Engineer: How does a binder cover a surface where carboxylates, which are costly to strip of water, sit beside greasy side chains?

Analyst: That is the problem posed by this site on a Streptomyces barstar domain-containing protein. The binding effects here, like the structures, are computed and would need confirming by experiment.

Engineer: The target is: MTGTTYVVRLDGREMGDTDAVFLQFYDRLKLPDYFGWNWNALFDCLRDLHWLPAEHYVLVIEAADEILPGDPAGQRLLFGTLVRAGRRWSRTRRSDGIDLSRLVIVMTCAAASVPDLRQHLRACWDAEGDG

The starting nanobody, numbered sequentially along its chain, is: QVQLQESGGGLVQAGGSLRLSCATSTHIRDFLRVAWFRQAPGKEREFVAVLSTRMNSADYANSVKNRFTISRDNAKNTVYLQMNSLKPEDTAVYYCAARSLSGGAYSEGSYDNWGQGTQVTVSS

Substitutions are always in the binder, and the residues they touch are the target's. Each variant is compared with its parent, the best design so far. In CDR1, L32 packs against D19, L23 and W37; in CDR2, R54 rests on W37. How would L32V with R54K change the interaction?

Analyst: It is predicted to weaken greatly, with no reliable pose. Both side chains shorten, possibly leaving the target's W37 poorly covered.

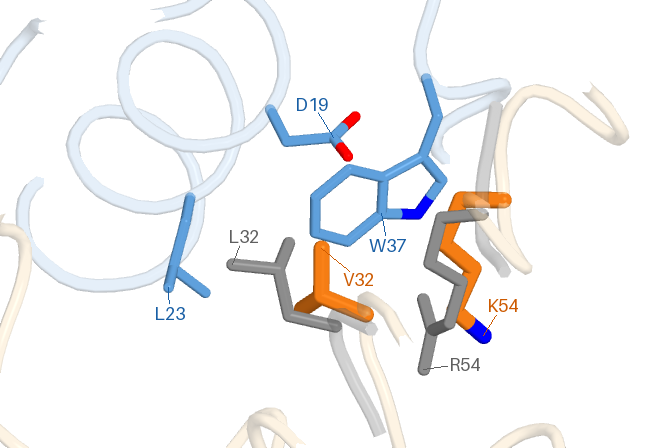
L32V and R54K near target D19, L23 and W37, with old side chains gray, new ones orange and target residues blue. Dashes in these pictures mark polar contacts in a single prediction; the text follows the consensus of the predictions, so the two can differ.

Engineer: S52 in CDR2 hydrogen-bonds to D19, while A105 in CDR3 has no steady contact. Would S52K with A105S make the binder better?

Analyst: Probably, yes, by a large predicted margin, and this becomes the parent. K52 forms a salt bridge with D17 and packs on D19; S105 grazes E14. A long, positive side chain plausibly suits this acidic patch, though neither substitution is tested alone.

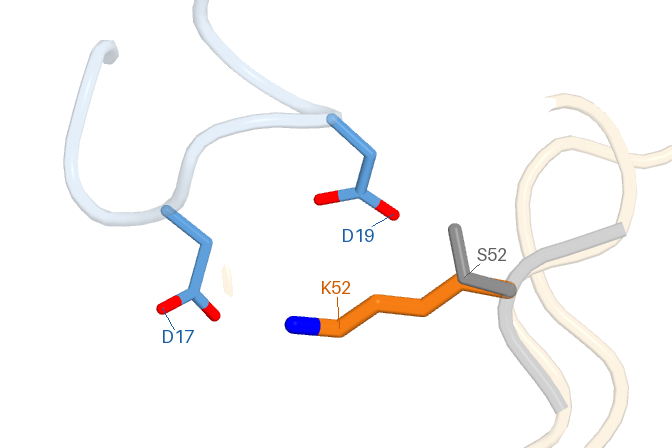
S52K beside target D17 and D19.

Engineer: L32 still lies against D19, L23 and W37, and CDR2's T53 and S57 make no lasting contact. What happens with L32Y, T53V and S57T?

Analyst: Predicted binding improves, so all three carry forward. Y32 keeps that packing, adds A20, and hydrogen-bonds to D19 and the A20 backbone, although Y106 loses a backbone hydrogen bond to E14. V53 and T57 stay out of contact, making tyrosine's ring and hydroxyl the likeliest explanation.

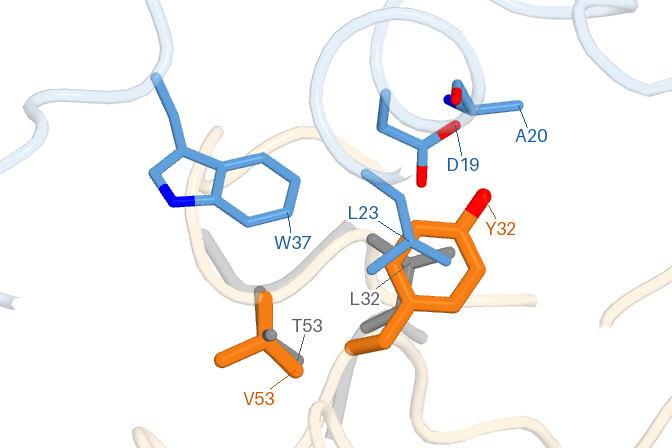
L32Y and T53V, with target D19, A20, L23 and W37.

Engineer: In CDR3, G104 brushes D27, and E108 sits near the similarly charged D17. Does G104S with E108K enhance binding?

Analyst: No, predicted binding is about the same, and the parent stays. Neither new residue makes steady contact, and K52 loses its bridge to D17, perhaps offsetting any relief from repulsion.

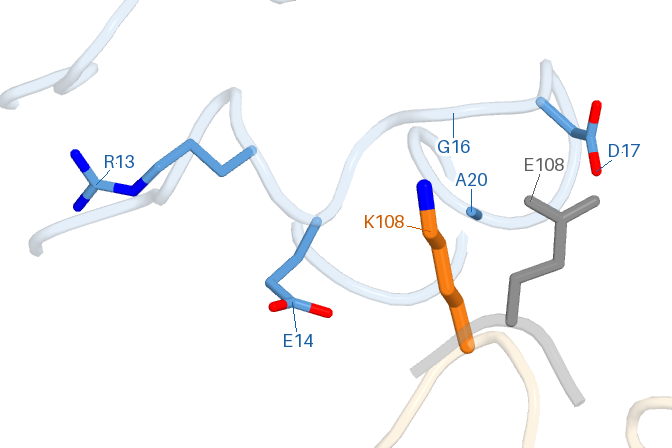
E108K near target R13, E14, G16, D17 and A20.

Engineer: Also in CDR3, L101 packs against Y26 and W37, and S107 skims E14. Would L101I with S107V tighten or loosen the grip?

Analyst: Loosen it sharply, in the prediction, leaving no dependable pose. Both introduce branching next to the backbone, which might strain the loop, but the contacts don't settle the cause.

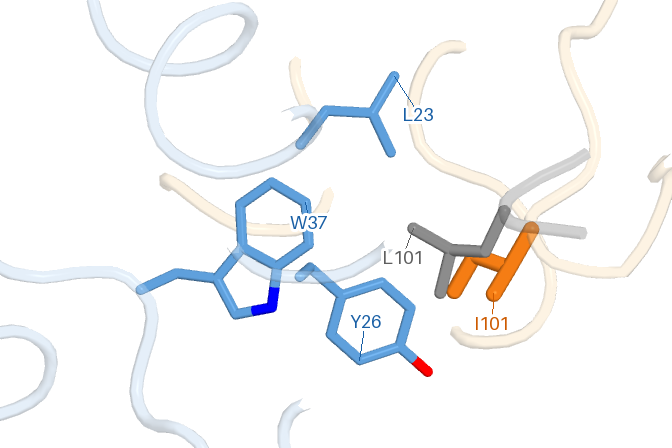
L101I overlaid on the parent's pose, with target L23, Y26 and W37.

Engineer: CDR2's M55 lies across T18, D19, F22 and W37, Y106 touches L23, and E108 remains near D17. True or false: M55F, Y106T and E108T make a weaker binder.

Analyst: True, it is predicted to be far weaker, with no trustworthy pose. A rigid ring may fit badly where methionine bends, or threonine may fall short of L23.

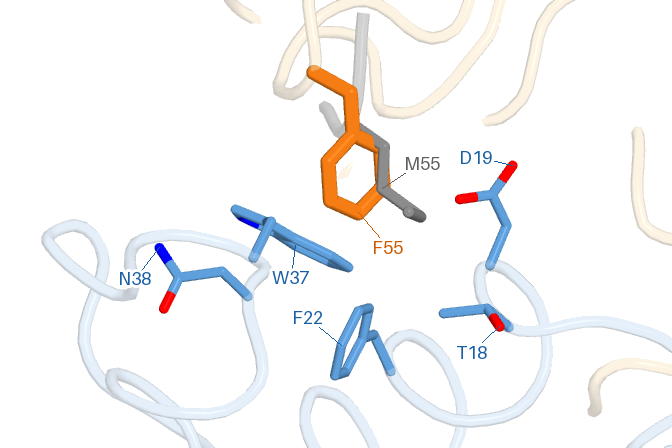
M55F among target T18, D19, F22, W37 and N38.

Engineer: With R54 on W37 and Y106 on L23, how would R54W plus Y106R change the interaction?

Analyst: It is expected to weaken severely, and no clear pose emerges. Arginine can lie flat against an indole, an arrangement tryptophan may not reproduce, while R106 would bring charge toward a hydrophobic residue.

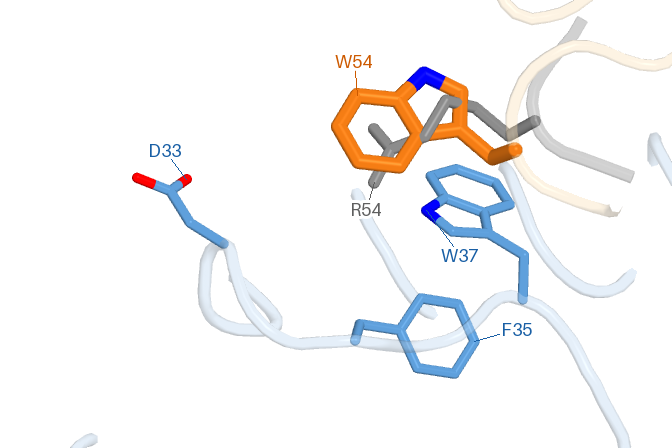
R54W near target D33, F35 and W37.

Engineer: Y32 bonds to D19 and A20 and packs on L23 and W37. R54 meets W37, and G104 grazes D27. Would Y32M, R54N and G104T make the binder better?

Analyst: Probably not; it looks far worse, without a settled pose. Methionine lacks the hydroxyl and asparagine the reach, and either could matter.

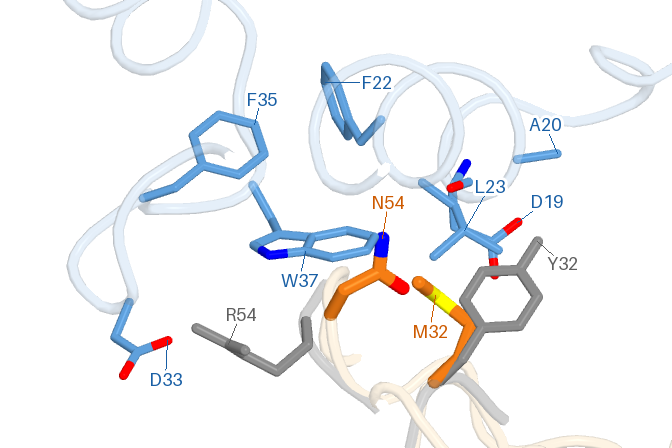
Y32M and R54N on the parent's pose, with target D19, A20, F22, L23 and W37.

Engineer: What happens if we pair L101I, at the contact with Y26 and W37, with G104R, at the fringe near D27?

Analyst: Nothing really; predicted binding is roughly unchanged, so the parent stays. I101 keeps leucine's contacts, R104 finds no steady partner, and Y32 slips off A20. Isoleucine seems tolerable, which shifts suspicion for the earlier loss toward S107V or that combination.

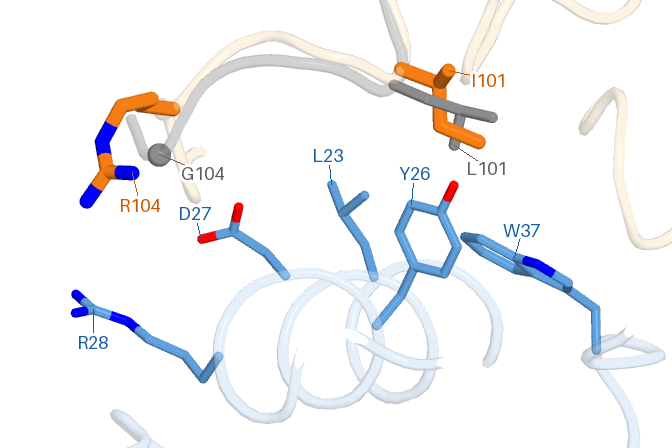
L101I and G104R with target L23, Y26, D27, R28 and W37.

Engineer: R54 and M55 share W37, M55 also covers T18, D19 and F22, and CDR3's G103 brushes D27. Do R54D, M55R and G103L enhance binding?

Analyst: No, they greatly reduce predicted binding, and the pose is uncertain. Aspartate brings negative charge to an acidic target, and arginine may be hard to bury against F22.

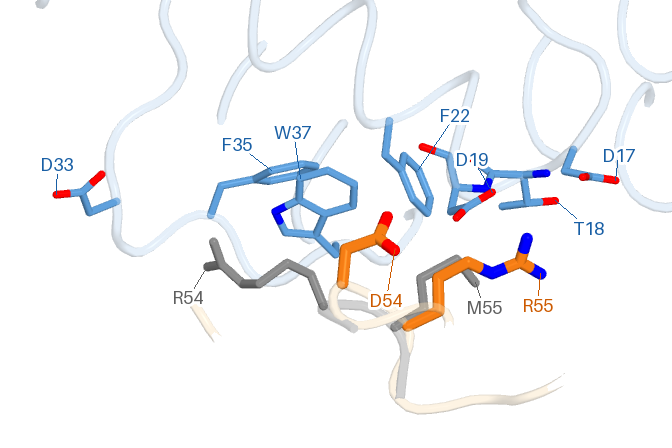
M55R and R54D on the parent's pose, with target D17, T18, D19, F22, D33 and W37.

Engineer: Beside Y32 and its bonds to D19 and A20, R33 forms salt bridges with D17 and D19. CDR3's R99 grazes L23. Would Y32F, R33K and R99Y tighten or loosen the grip?

Analyst: Loosen it greatly, as modelled. F32 packs on D19, L23 and W37 without the hydrogen bonds, and neither K33 nor Y99 holds a contact. K52 switches from D17 to D19, and M55 leaves T18 and F22. New links from R54 to the target's D33 and from S105 to E14 don't compensate. Lysine may be unable to span the aspartates as arginine's broad head does.

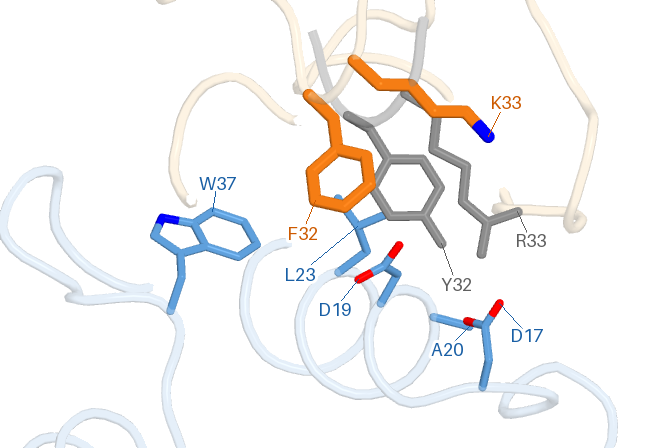
Y32F and R33K with target D17, D19, A20, L23 and W37.

Engineer: CDR1's R29 skims the target's D33, Y32 spans D19 to L23 and W37, and R54 meets W37. True or false: R29T, Y32R and R54K weaken binding.

Analyst: True, drastically so in the prediction, with no reliable pose. R32 might pair with D19, but would crowd charge against L23 and W37.

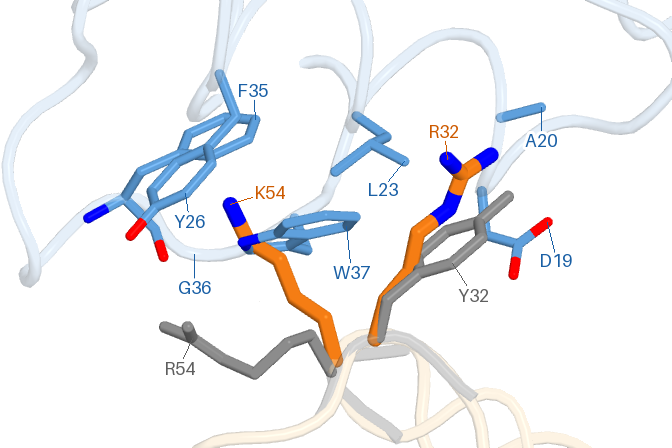
Y32R and R54K on the parent's pose, with target D19, A20, L23, Y26 and W37.

Engineer: How would R54V, at the W37 contact, and R99M, at the edge of L23, change the interaction?

Analyst: It is predicted to weaken greatly, leaving the pose unresolved. Valine may not reach W37, though R99 could matter more than its light contact suggests.

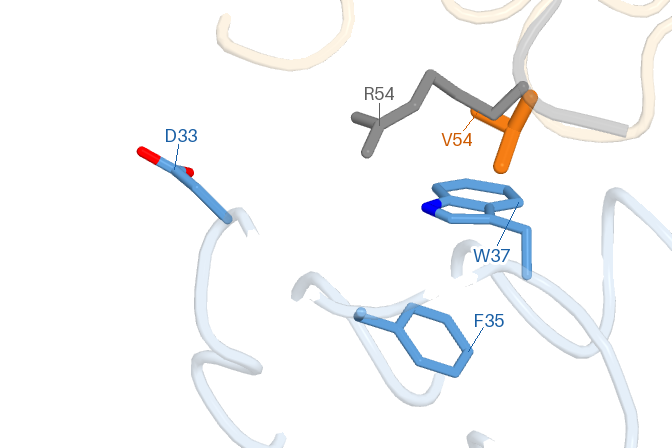
R54V on the parent's pose, with target D33, F35 and W37.

Engineer: Take Y32 on D19, A20, L23 and W37, R54 on W37, and Y106 on L23. Would Y32L, R54M and Y106L make the binder better?

Analyst: Probably not; it looks worse, though a pose survives. L32 touches only D19 and W37, M54 keeps W37, and L106 keeps L23 while its backbone bonds to E14. Hydrophobic replacements seem to preserve the arrangement, with some cost from lost rings or charge.

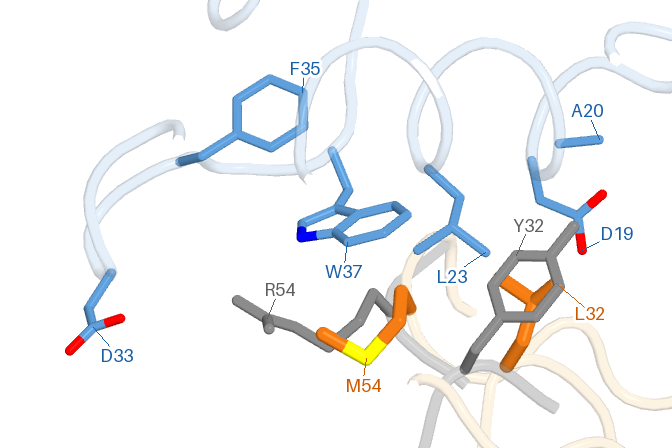
Y32L and R54M with target D19, A20, L23, D33, F35 and W37.

Engineer: What happens with Y32K, R54S and S107H, replacing the ring over D19 and L23, the arginine on W37 and a light touch on E14?

Analyst: Predicted binding gets much weaker, with no credible pose. Lysine may be too polar for its surroundings, and serine too short.

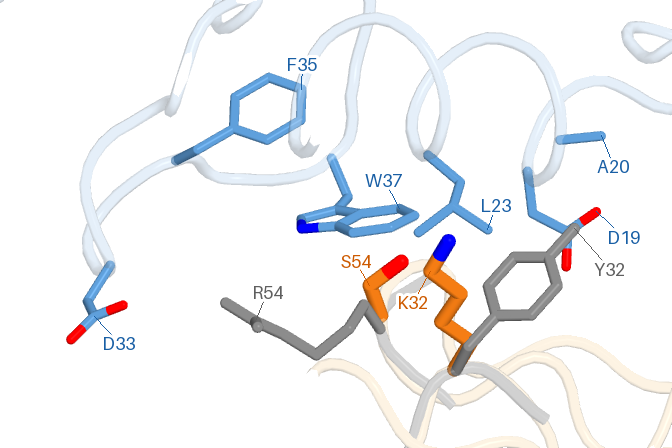
Y32K and R54S on the parent's pose, with target D19, A20, L23, D33 and W37.

Engineer: Do Y32K at that same ring, G104L near D27 and E108D near D17 enhance binding?

Analyst: No, predicted binding falls steeply and the pose is again uncertain. R54 is intact, which adds to the case against charge at binder position 32. D108 also remains negative.

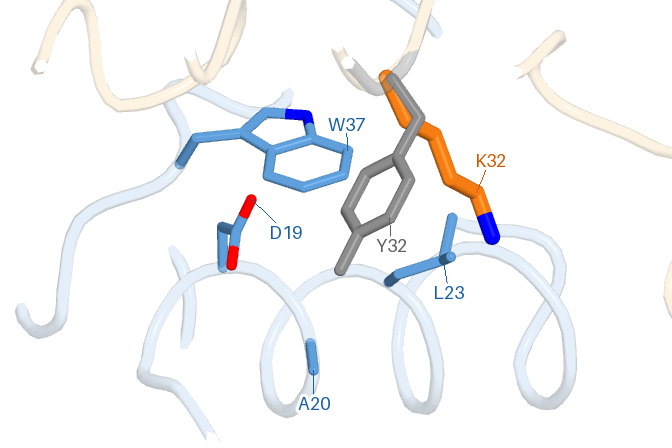
Y32K on the parent's pose, with target D19, A20, L23 and W37.

Engineer: Y32 packs on L23 and its neighbours, and R99 only brushes it. Would Y32R with R99Y tighten or loosen the grip?

Analyst: Loosen it greatly, by prediction, with no firm pose. That fits a cost for burying charge, though R99Y also appears in an earlier loss.

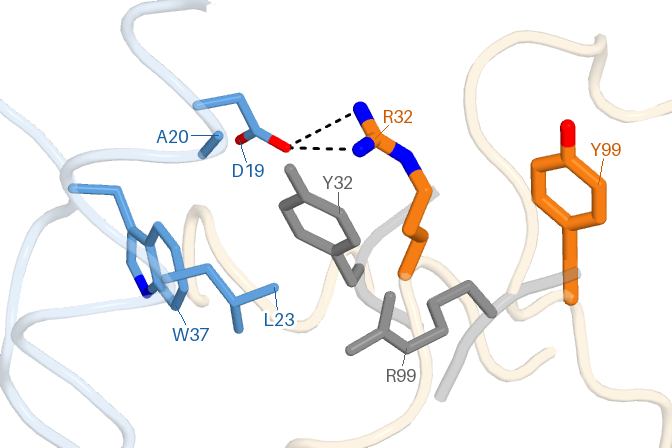
Y32R and R99Y with target D19, A20, L23 and W37.

Engineer: CDR1's F31 has no steady contact, Y32 holds D19, A20, L23 and W37, and E108 sits near D17. True or false: F31I, Y32L and E108K make a weaker binder.

Analyst: False, it is predicted to be stronger, and it becomes the parent. The pose shifts: L32 packs on D19 and L23, while K108 lies against G16 and P69 and bonds to the P69 backbone. I31 stays out of contact. R33 gains packing on D17, L101 trades W37 for L23, and Y106 regains its backbone bond to E14, while K52 loses its D17 bridge. Neither Y32L nor E108K is part of a gain in its earlier combination, so the benefit probably depends on context.

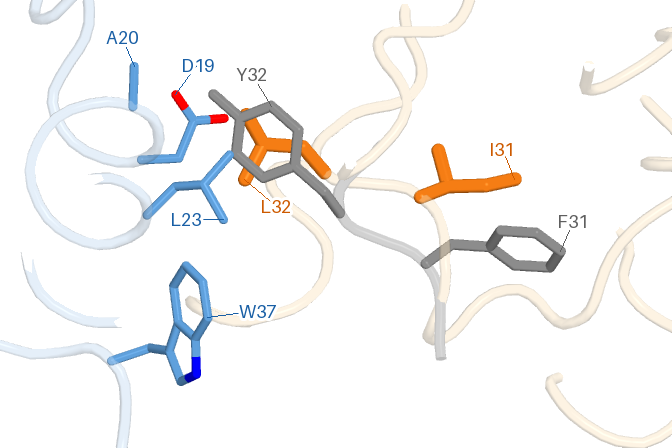
Y32L and F31I with target D19, A20, L23 and W37.

Engineer: Which design is best overall?

Analyst: That last one, predicted to bind far better than the start, with a confidently modelled interface. It carries F31I, S52K, T53V, S57T, A105S and E108K, and position 32 is leucine again.

Its sequence is: QVQLQESGGGLVQAGGSLRLSCATSTHIRDILRVAWFRQAPGKEREFVAVLKVRMNTADYANSVKNRFTISRDNAKNTVYLQMNSLKPEDTAVYYCAARSLSGGSYSKGSYDNWGQGTQVTVSS

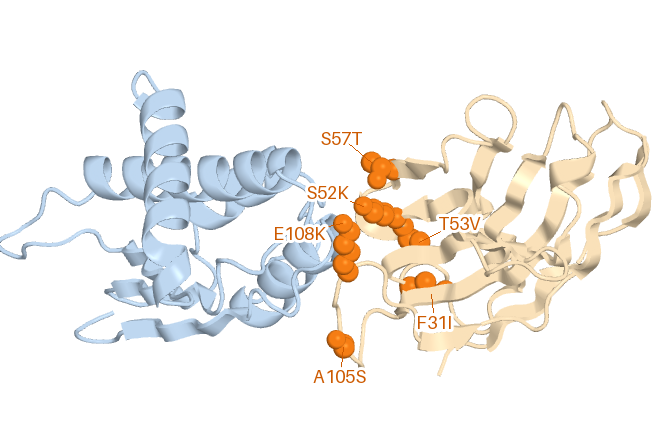
The final complex, target pale blue and binder pale orange, with side chains that differ from the start as orange spheres.

Engineer: What does this target want from a binder?

Analyst: The predictions favor positive side chains around its D17 and D19: the binder's R33 for salt bridges, with K52 alongside. They favor leucine or tyrosine at binder position 32, methionine at 55 over T18, F22 and W37, and R54 against W37. In CDR3, they favor L101 and Y106 on L23, S105 bonding to E14 and, in the shifted pose, K108 reaching P69.

They disfavor charge at position 32 and replacing R33, R54, M55, R99 or Y106. Those substitutions all come in combinations, so each individual cost remains an inference.